A phenylalanine in one of the target's loops lay against a valine, a phenylalanine and a tyrosine of the starting binder. Nearby, the binder's first strand paired with a target strand through backbone hydrogen bonds. The target was a NUDIX hydrolase from an unclassified Desulfovibrio, and the binder an 89-residue miniprotein. Every structure and binding effect described here was predicted by computation, and none was measured.

Target sequence: MKRQVVCPHCGEPYSSYKNPTPTADVVIYSPDRGVVIISRANEPVGFALPGGFIEEGECAETAAVREMREETGLDVELTGLLGVYSRPDRDPRQHTLTVAFTGRPRNPEALCAGDDAAQAA

Starting binder: GPVWLPITEEEMSLHRQLRAVAEADISDEERARRLEALGEKLQKAMNEHVSRKFGPEYADAVAVEVEPQPGRPDAVVLFKAPGSVFLLQ

A model of the two together, with the target as the first chain:
């Protein structure tokens, strides 16, 4: 959907597209450990797949692997494309579009607790 | 923070049954009926599991939907908890 926005310097209106924010998520599976989920202490409180924003200039697969290192400490081999999920209310903060992959961890023992406070030590 | 959610033997057995039904040579009506029943069992098992691990406030944390994709009838979308972000919707 196009929206009218106002230039903060000159006040002139111009049109801009407002798009869903692209993200990449991974279902990381290990037969002896299960799947990786993110337990969140802050809003939104609850569970999510590990994942994050796809950056400008970055392919979705690259973002997926990078985000898994950042959020989980795991080096993930992507094993397939699960799908694209874009329901407008899937993320209560904003409309996101996620490319969801499946993946296998190369270093499953390296899973590290994140900075979220909801997880009991 | 990130955690492993182990897959129990009951949950793994239900996943195998879901896959077997999705791939079976049966009518679309019978497939849908069996998938729905198995999905409900898996949802109940997973909610009990998550509730044990994380506390009773998560007793409704998981919703299991069977969503066949073209060429991939074994995809299962798992998600819902009070205050949680929906995982794949």

Each mutant was made from the template, the best design up to that point, and compared with it. Substituted residues always belong to the binder, and the residues they touched to the target.

## Mutant 1: positions 6 and 89

Pro6→Trp replaced a loop residue that grazed the target's Arg33 and Gly34, and Gln89→Ala removed a side chain that packed against and hydrogen-bonded to Arg87. When both were introduced, predicted binding weakened, and the template was kept. Trp6 lay against Asp32 and Arg33, but Ala89 made no lasting contact. The binder shifted, and its Leu5 stopped packing on Val35. The new surface contact apparently did not repay these losses.

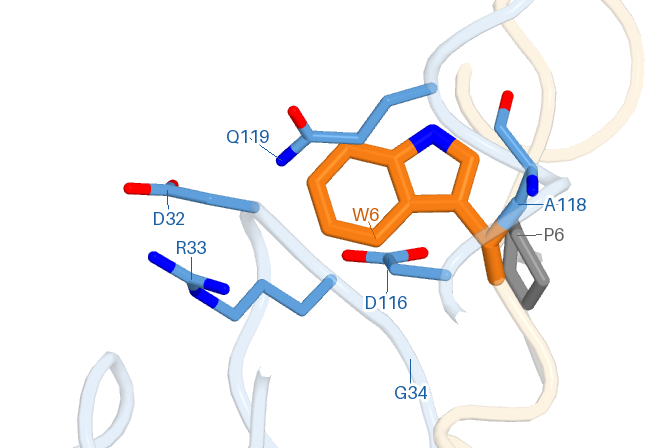
Pro6→Trp near the target's Asp32, Arg33 and Gly34, with the old side chain gray, the new one orange and target residues blue. Only one of the repeated predictions is pictured each time, with dashes for its possible hydrogen bonds; only those that persist from model to model count as bonds in the text.

## Mutant 2: positions 2, 5 and 88

Pro2→Thr altered a contact with the target's Ile38, Thr72 and Leu111. Leu5→Tyr changed a strand residue that paired with Val35 and packed on Val35 and Ile37, while Leu88→Trp changed one resting on Leu49 and Tyr85. The model suggested that the set hindered recognition, and it was dropped. The binder docked differently, with Thr2 making only glancing contacts, Tyr5 on Phe47, and Trp88 on Asp116 and Ala118. The aromatic rings may have been too bulky for the original arrangement.

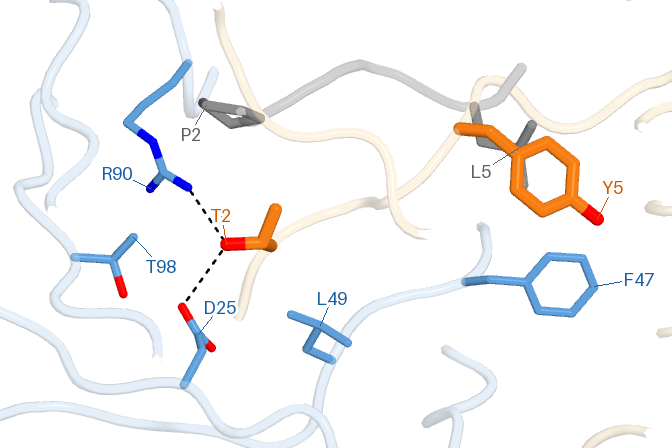
Pro2→Thr and Leu5→Tyr near the target's Phe47, Leu49 and Arg90, with the old binder laid onto the new pose.

## Mutant 3: positions 2 and 61

Pro2→Leu changed the same proline, beside the target's Thr72 and Leu111, and Ala61→Ser changed a loop residue with no lasting contact. Predicted affinity improved, and this mutant became the template. Leu2 packed on Val36, Thr72 and Leu111, Ser61 reached Phe47, and the binder's Gly1 gained a hydrogen bond to Ser39. Leucine plausibly suited this largely nonpolar patch, although either substitution could have been responsible.

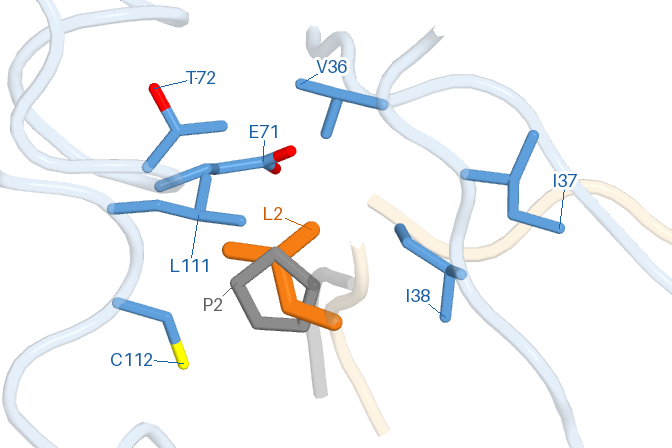
Pro2→Leu among the target's Val36, Thr72 and Leu111.

## Mutant 4: positions 54, 57 and 72

Phe54→Met removed a helix residue's ring from the target's Ile37, Ser39 and Phe47. Glu57→Asp shortened a side chain lying on Val45, and Arg72→Leu changed one without a steady partner. As a variant of the template, this was a much weaker predicted binder and was discarded. The pose shifted, Met54 retained only Phe47, and neither Asp57 nor Leu72 held a contact. A flexible methionine probably spanned the site less well than a flat ring.

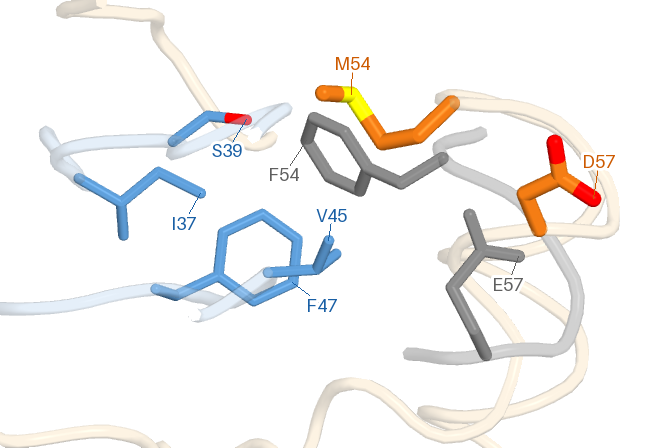
Phe54→Met and Glu57→Asp near the target's Ile37, Val45 and Phe47.

## Mutant 5: positions 4 and 87

Trp4→Val shrank a strand residue nestled among the target's Ser30, Arg33 through Val36, Leu74, Pro108 and Leu111. Leu87→Trp enlarged a loop residue that had no steady contact in this template. Together they lowered predicted affinity sharply and were rejected. No reliable pose emerged. Valine would leave much of the tryptophan's pocket empty, a likely cause, though the added bulk at 87 may have contributed.

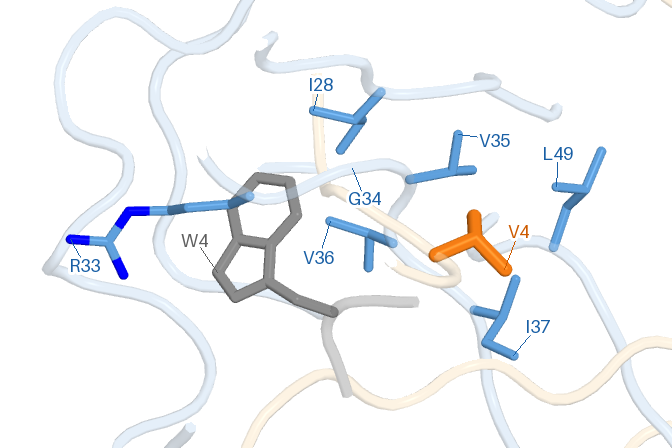
Trp4→Val beside the target's Arg33, Val35 and Val36, with the mutant laid onto the earlier pose.

## Mutant 6: positions 2, 4 and 54

Leu2→Tyr changed the contact with the target's Val36, Thr72 and Leu111, Trp4→Tyr the occupant of the adjoining pocket, and Phe54→Leu the residue over Ile37, Ser39 and Phe47. With these introduced, predicted binding weakened greatly, so the template stood. The model could not place the binder with confidence. Several packing sites had changed shape at once, leaving it unclear whether tyrosine alone could stand in for tryptophan.

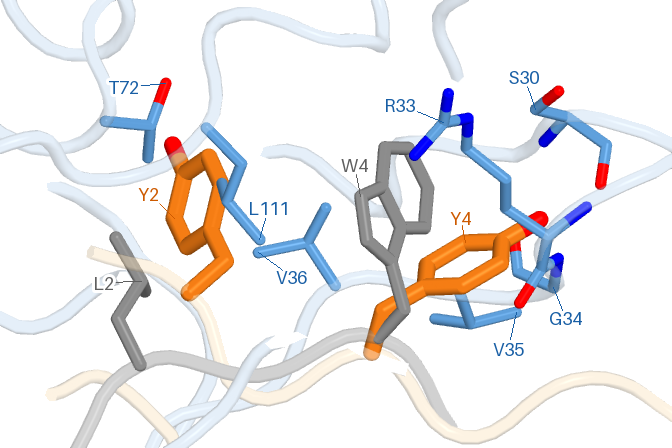
Leu2→Tyr and Trp4→Tyr near the target's Val36, Thr72 and Leu111, with the mutant laid onto the earlier pose.

## Mutant 7: positions 2, 57 and 82

Leu2→Gln put a polar side chain where leucine had packed by the target's Thr72. Glu57→Lys reversed the charge beside Val45, and Pro82→Arg replaced a loop residue that brushed Phe47. The model suggested enhanced recognition, and all were carried into a new template. Gln2 hydrogen-bonded to the backbone of Glu71 and Lys57 to that of Ala41, while they still packed on Thr72 and Val45, respectively. Arg82 lay on Ala48, close to the like charges of Arg40 and Arg93. The added bonds and packing may have outweighed that repulsion.

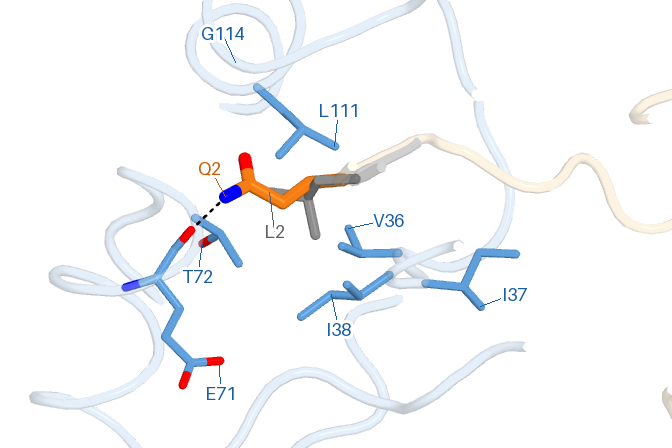
Leu2→Gln beside the target's Glu71, Thr72 and Leu111.

## Mutant 8: positions 6, 58 and 79

Pro6→Glu changed the proline skimming the target's Arg33 and Gly34. Tyr58→Gln removed a loop residue that hydrogen-bonded to the Arg40 backbone and packed on Arg40, Val45, Gly46 and Phe47. Phe79→Glu put a charge on a strand facing Ile37 and Phe47. Predicted affinity worsened greatly, and the mutant was set aside. Glu6 remained peripheral, Gln58 kept only Phe47, and the binder's Lys57 lost its contacts. Glu79 formed a salt bridge with Arg90, apparently poor compensation for the lost aromatic packing.

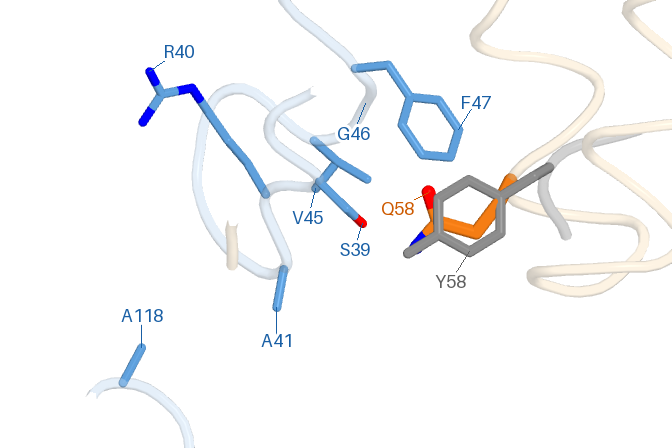
Tyr58→Gln near the target's Arg40, Val45 and Phe47.

## Mutant 9: positions 53, 54 and 85

Lys53→Thr changed a helix residue with no lasting contact, Phe54→Leu its neighbour on the target's Ile37 and Phe47, and Val85→Met a strand residue against Tyr85. This variant was a far weaker predicted binder than the template, which was retained. Thr53 stayed clear, Leu54 lost Phe47, and Met85 left Tyr85. The binder's Gly83 and Ser84 also lost hydrogen bonds to Arg90 and Leu49, suggesting that the last strand had been unseated.

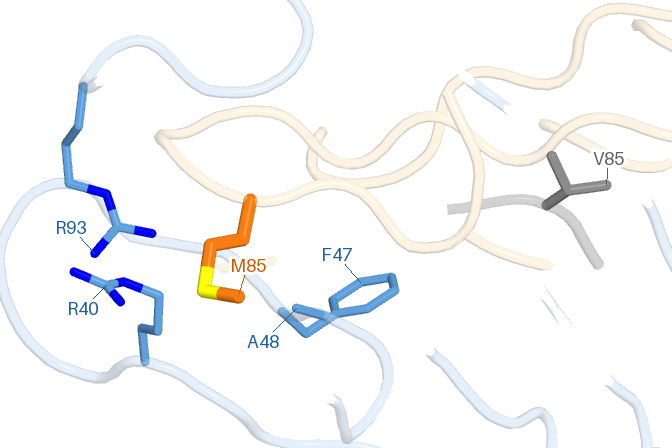
Val85→Met near the target's Phe47, Ala48 and Arg93, with the old binder laid onto the new pose.

## Mutant 10: positions 57 and 67

Lys57→Thr shortened the residue that reached the target's Ala41 backbone and Val45, and Glu67→Lys reversed a charge at the edge of Tyr85. The pair lowered predicted affinity and was not kept. Thr57 only brushed Val45, and Lys67 had no steady partner. The binder's Tyr58 picked up a bond to Ala41, but threonine was probably too short to preserve the packing on Val45.

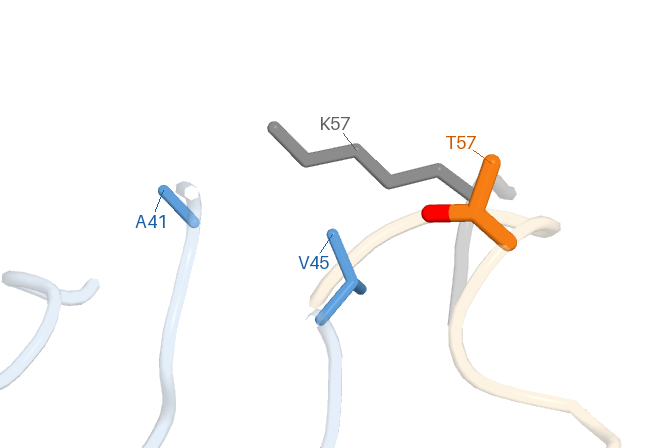
Lys57→Thr beside the target's Ala41 and Val45.

## Mutant 11: positions 57 and 58

Lys57→Val and Tyr58→Leu replaced neighbours that bonded to the target's backbone at Ala41 and Arg40, respectively, and both packed on Val45. Once they were introduced, predicted binding weakened severely, and the template was unchanged. No dependable pose was found. Neither new side chain could form a hydrogen bond, and leucine lacked the ring's breadth, which may explain the result.

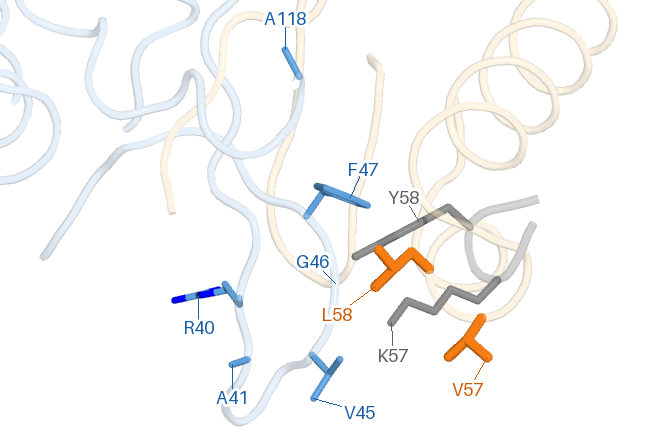
Lys57→Val and Tyr58→Leu near the target's Arg40, Ala41, Val45 and Phe47.

## Mutant 12: positions 5 and 57

Leu5→Asn made the strand residue over the target's Val35 and Ile37 polar, while Lys57→Arg preserved the charge beside Ala41 and Val45. The model suggested that recognition was badly hindered, and the pair was abandoned. The binder's position was left uncertain. Asparagine against nonpolar side chains seemed the likelier cause, since its amide would lose water without finding a partner, but arginine was not tested alone.

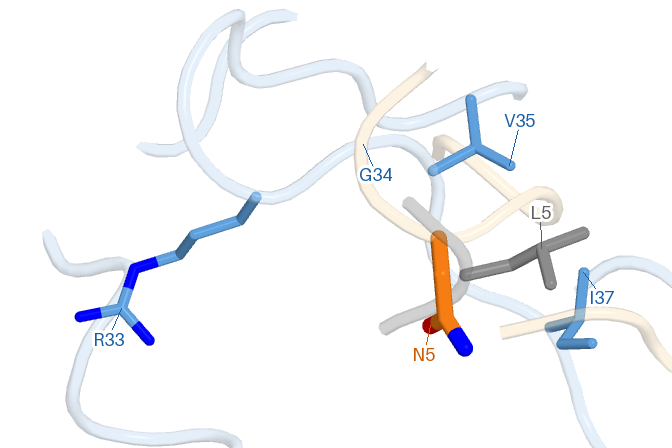
Leu5→Asn beside the target's Val35 and Ile37, with the mutant laid onto the earlier pose.

## Mutant 13: positions 1, 53 and 54

Gly1→Pro changed the terminal residue hydrogen-bonded to the target's Ser39. Lys53→Arg altered a residue without steady contacts, and Phe54→Arg replaced the ring on Ile37 and Phe47. Predicted affinity worsened greatly, and the template stayed. Pro1 kept its backbone pairing but lost the additional bond to Ser39, and Arg53 remained unengaged. Arg54 bonded to Ser39 and touched Phe47, yet both it and the binder's Phe79 lost Ile37. The charge probably disrupted this nonpolar cluster.

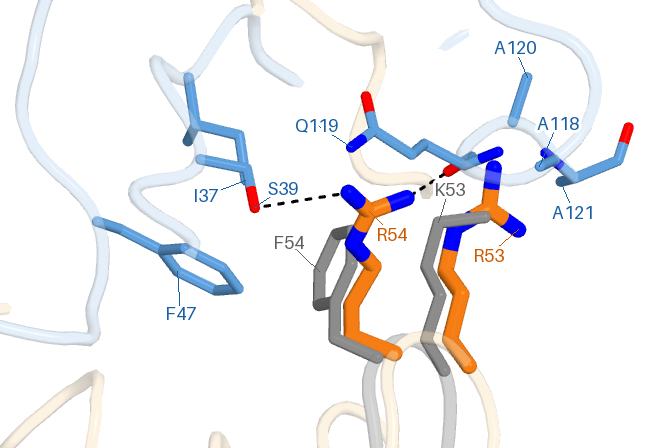
Phe54→Arg and Lys53→Arg near the target's Ile37, Ser39 and Phe47.

## Mutant 14: positions 58 and 79

Tyr58→Val shrank the residue lying along the target's loop from Arg40 to Phe47, and Phe79→Trp enlarged the ring against Ile37 and Phe47. The variant was predicted to bind far more weakly than the template and went no further. The pose shifted, Val58 held only Gly46 and Phe47, and Trp79 made no lasting contact. Valine seemed too short for the loop, and aromatic character alone was apparently not enough at 79.

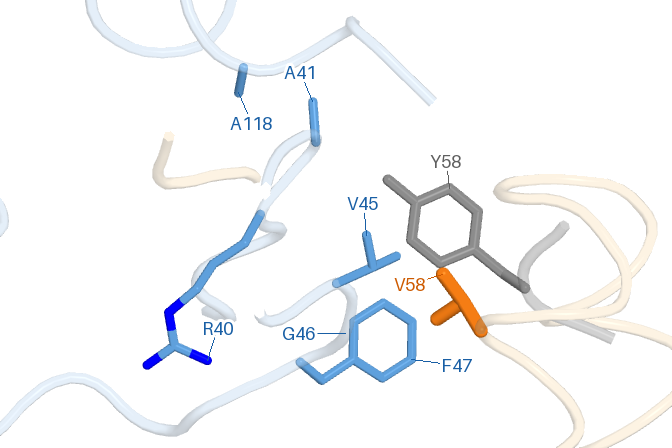
Tyr58→Val near the target's Arg40, Gly46 and Phe47.

## Mutant 15: positions 28 and 78

Asp28→Asn neutralized a helix residue with no steady contact, and Leu78→Tyr changed a strand residue just grazing the target's Arg87. The pair raised predicted affinity and gave the next template. Tyr78 hydrogen-bonded to Arg87 while Asn28 stayed out of contact, although the binder's Lys57 lost its bond to Ala41. Tyrosine's reach and hydroxyl offered the likelier explanation, but an indirect effect of the charge change remained possible.

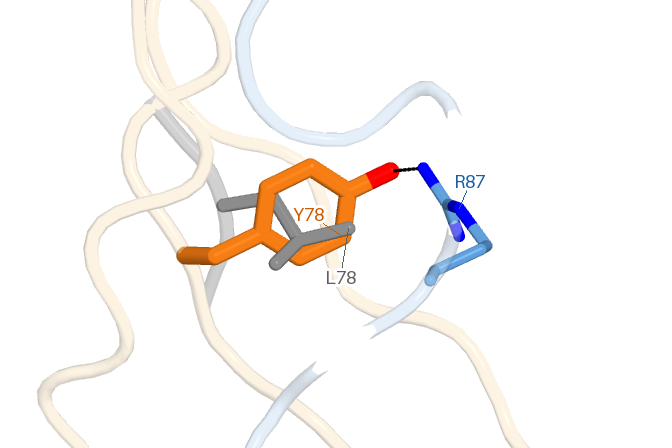
Leu78→Tyr beside the target's Arg87.

## Mutant 16: positions 5, 7 and 85

Leu5→Phe enlarged the residue paired with the target's Val35 and packed on Ile37. Ile7→Ala trimmed a loop contact with Val35, and Val85→Thr added a hydroxyl against Tyr85. When these were introduced, predicted binding weakened greatly, and they were discarded. The model settled on no trustworthy pose. Crowding at 5 would agree with the earlier tyrosine mutant, but reduced nonpolar packing at 7 or 85 was also plausible.

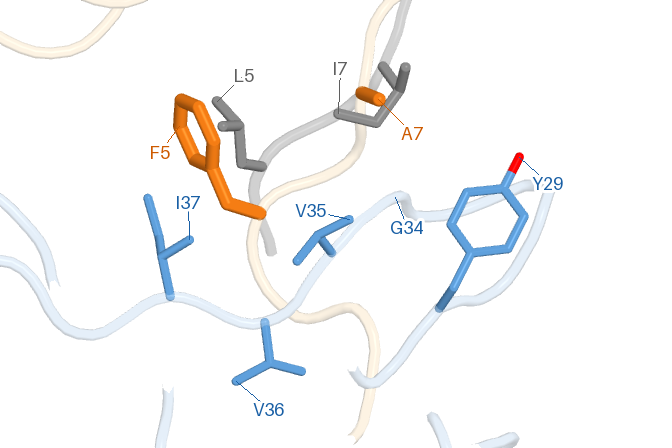
Leu5→Phe and Ile7→Ala near the target's Val35 and Ile37, with the mutant laid onto the earlier pose.

## Mutant 17: positions 2, 43 and 87

Gln2→Leu replaced the residue that bonded to the target's Glu71 backbone and packed on Leu111. Gln43→Glu changed a helix residue with no steady partner, and Leu87→Met one that brushed Leu82. The model suggested enhanced recognition, and the substitutions were kept. Leu2 gave up the hydrogen bond but packed on Thr72 and Leu111, Met87 settled against Leu82, and Glu43 stayed clear. Better nonpolar packing was the probable reason. The return to leucine also cautioned against crediting Gln2 for the gain in mutant 7.

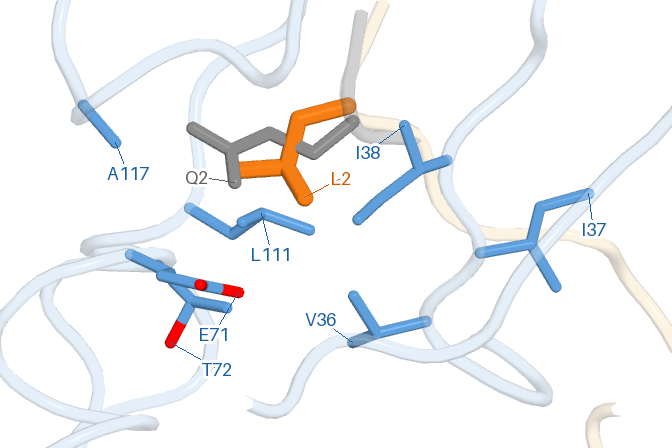
Gln2→Leu beside the target's Glu71, Thr72 and Leu111.

## The resulting design

Mutant 17 was the best design overall, with a confidently modelled interface and predicted binding far better than that of the start. It carried Pro2→Leu, Asp28→Asn, Gln43→Glu, Glu57→Lys, Ala61→Ser, Leu78→Tyr, Pro82→Arg and Leu87→Met. The Tyr78 hydrogen bond was not among its steady contacts, and the target's Arg87 instead formed a salt bridge with the binder's Glu65.

Final binder: GLVWLPITEEEMSLHRQLRAVAEADISNEERARRLEALGEKLEKAMNEHVSRKFGPKYADSVAVEVEPQPGRPDAVVYFKARGSVFMLQ

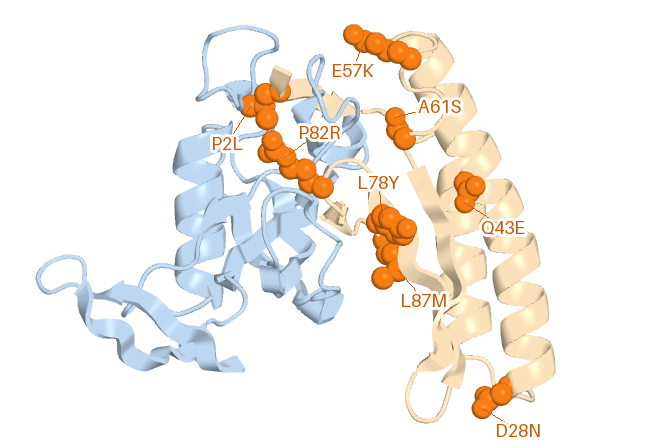
The final complex, with the target pale blue, the binder pale orange and side chains that differ from the start as orange spheres.

## What the target wanted

Because substitutions came in groups, these preferences are inferences. The predictions favored a first strand paired through binder positions 1, 3 and 5 with the target's Ser39, Ile37 and Val35. Its preferred side chains were leucine at 2 against Thr72 and Leu111, tryptophan at 4 in the pocket bounded by Val36, Leu74 and Pro108, and a medium aliphatic residue, leucine, at 5.

Around the target's Phe47, they favored an aromatic cluster: the binder's Phe54 and Phe79, both also covering Ile37, and Tyr58, which bonded to the Arg40 backbone. Lysine at binder position 57 suited Val45, valine at 85 suited the target's Tyr85, and methionine at 87 suited Leu82.

The predictions argued against shrinking Trp4, placing aromatic or polar residues at 5, shortening Lys57, or replacing any ring of the cluster, even in exchange for a hydrogen bond or salt bridge. Every gain left that core intact and came from substitutions outside it.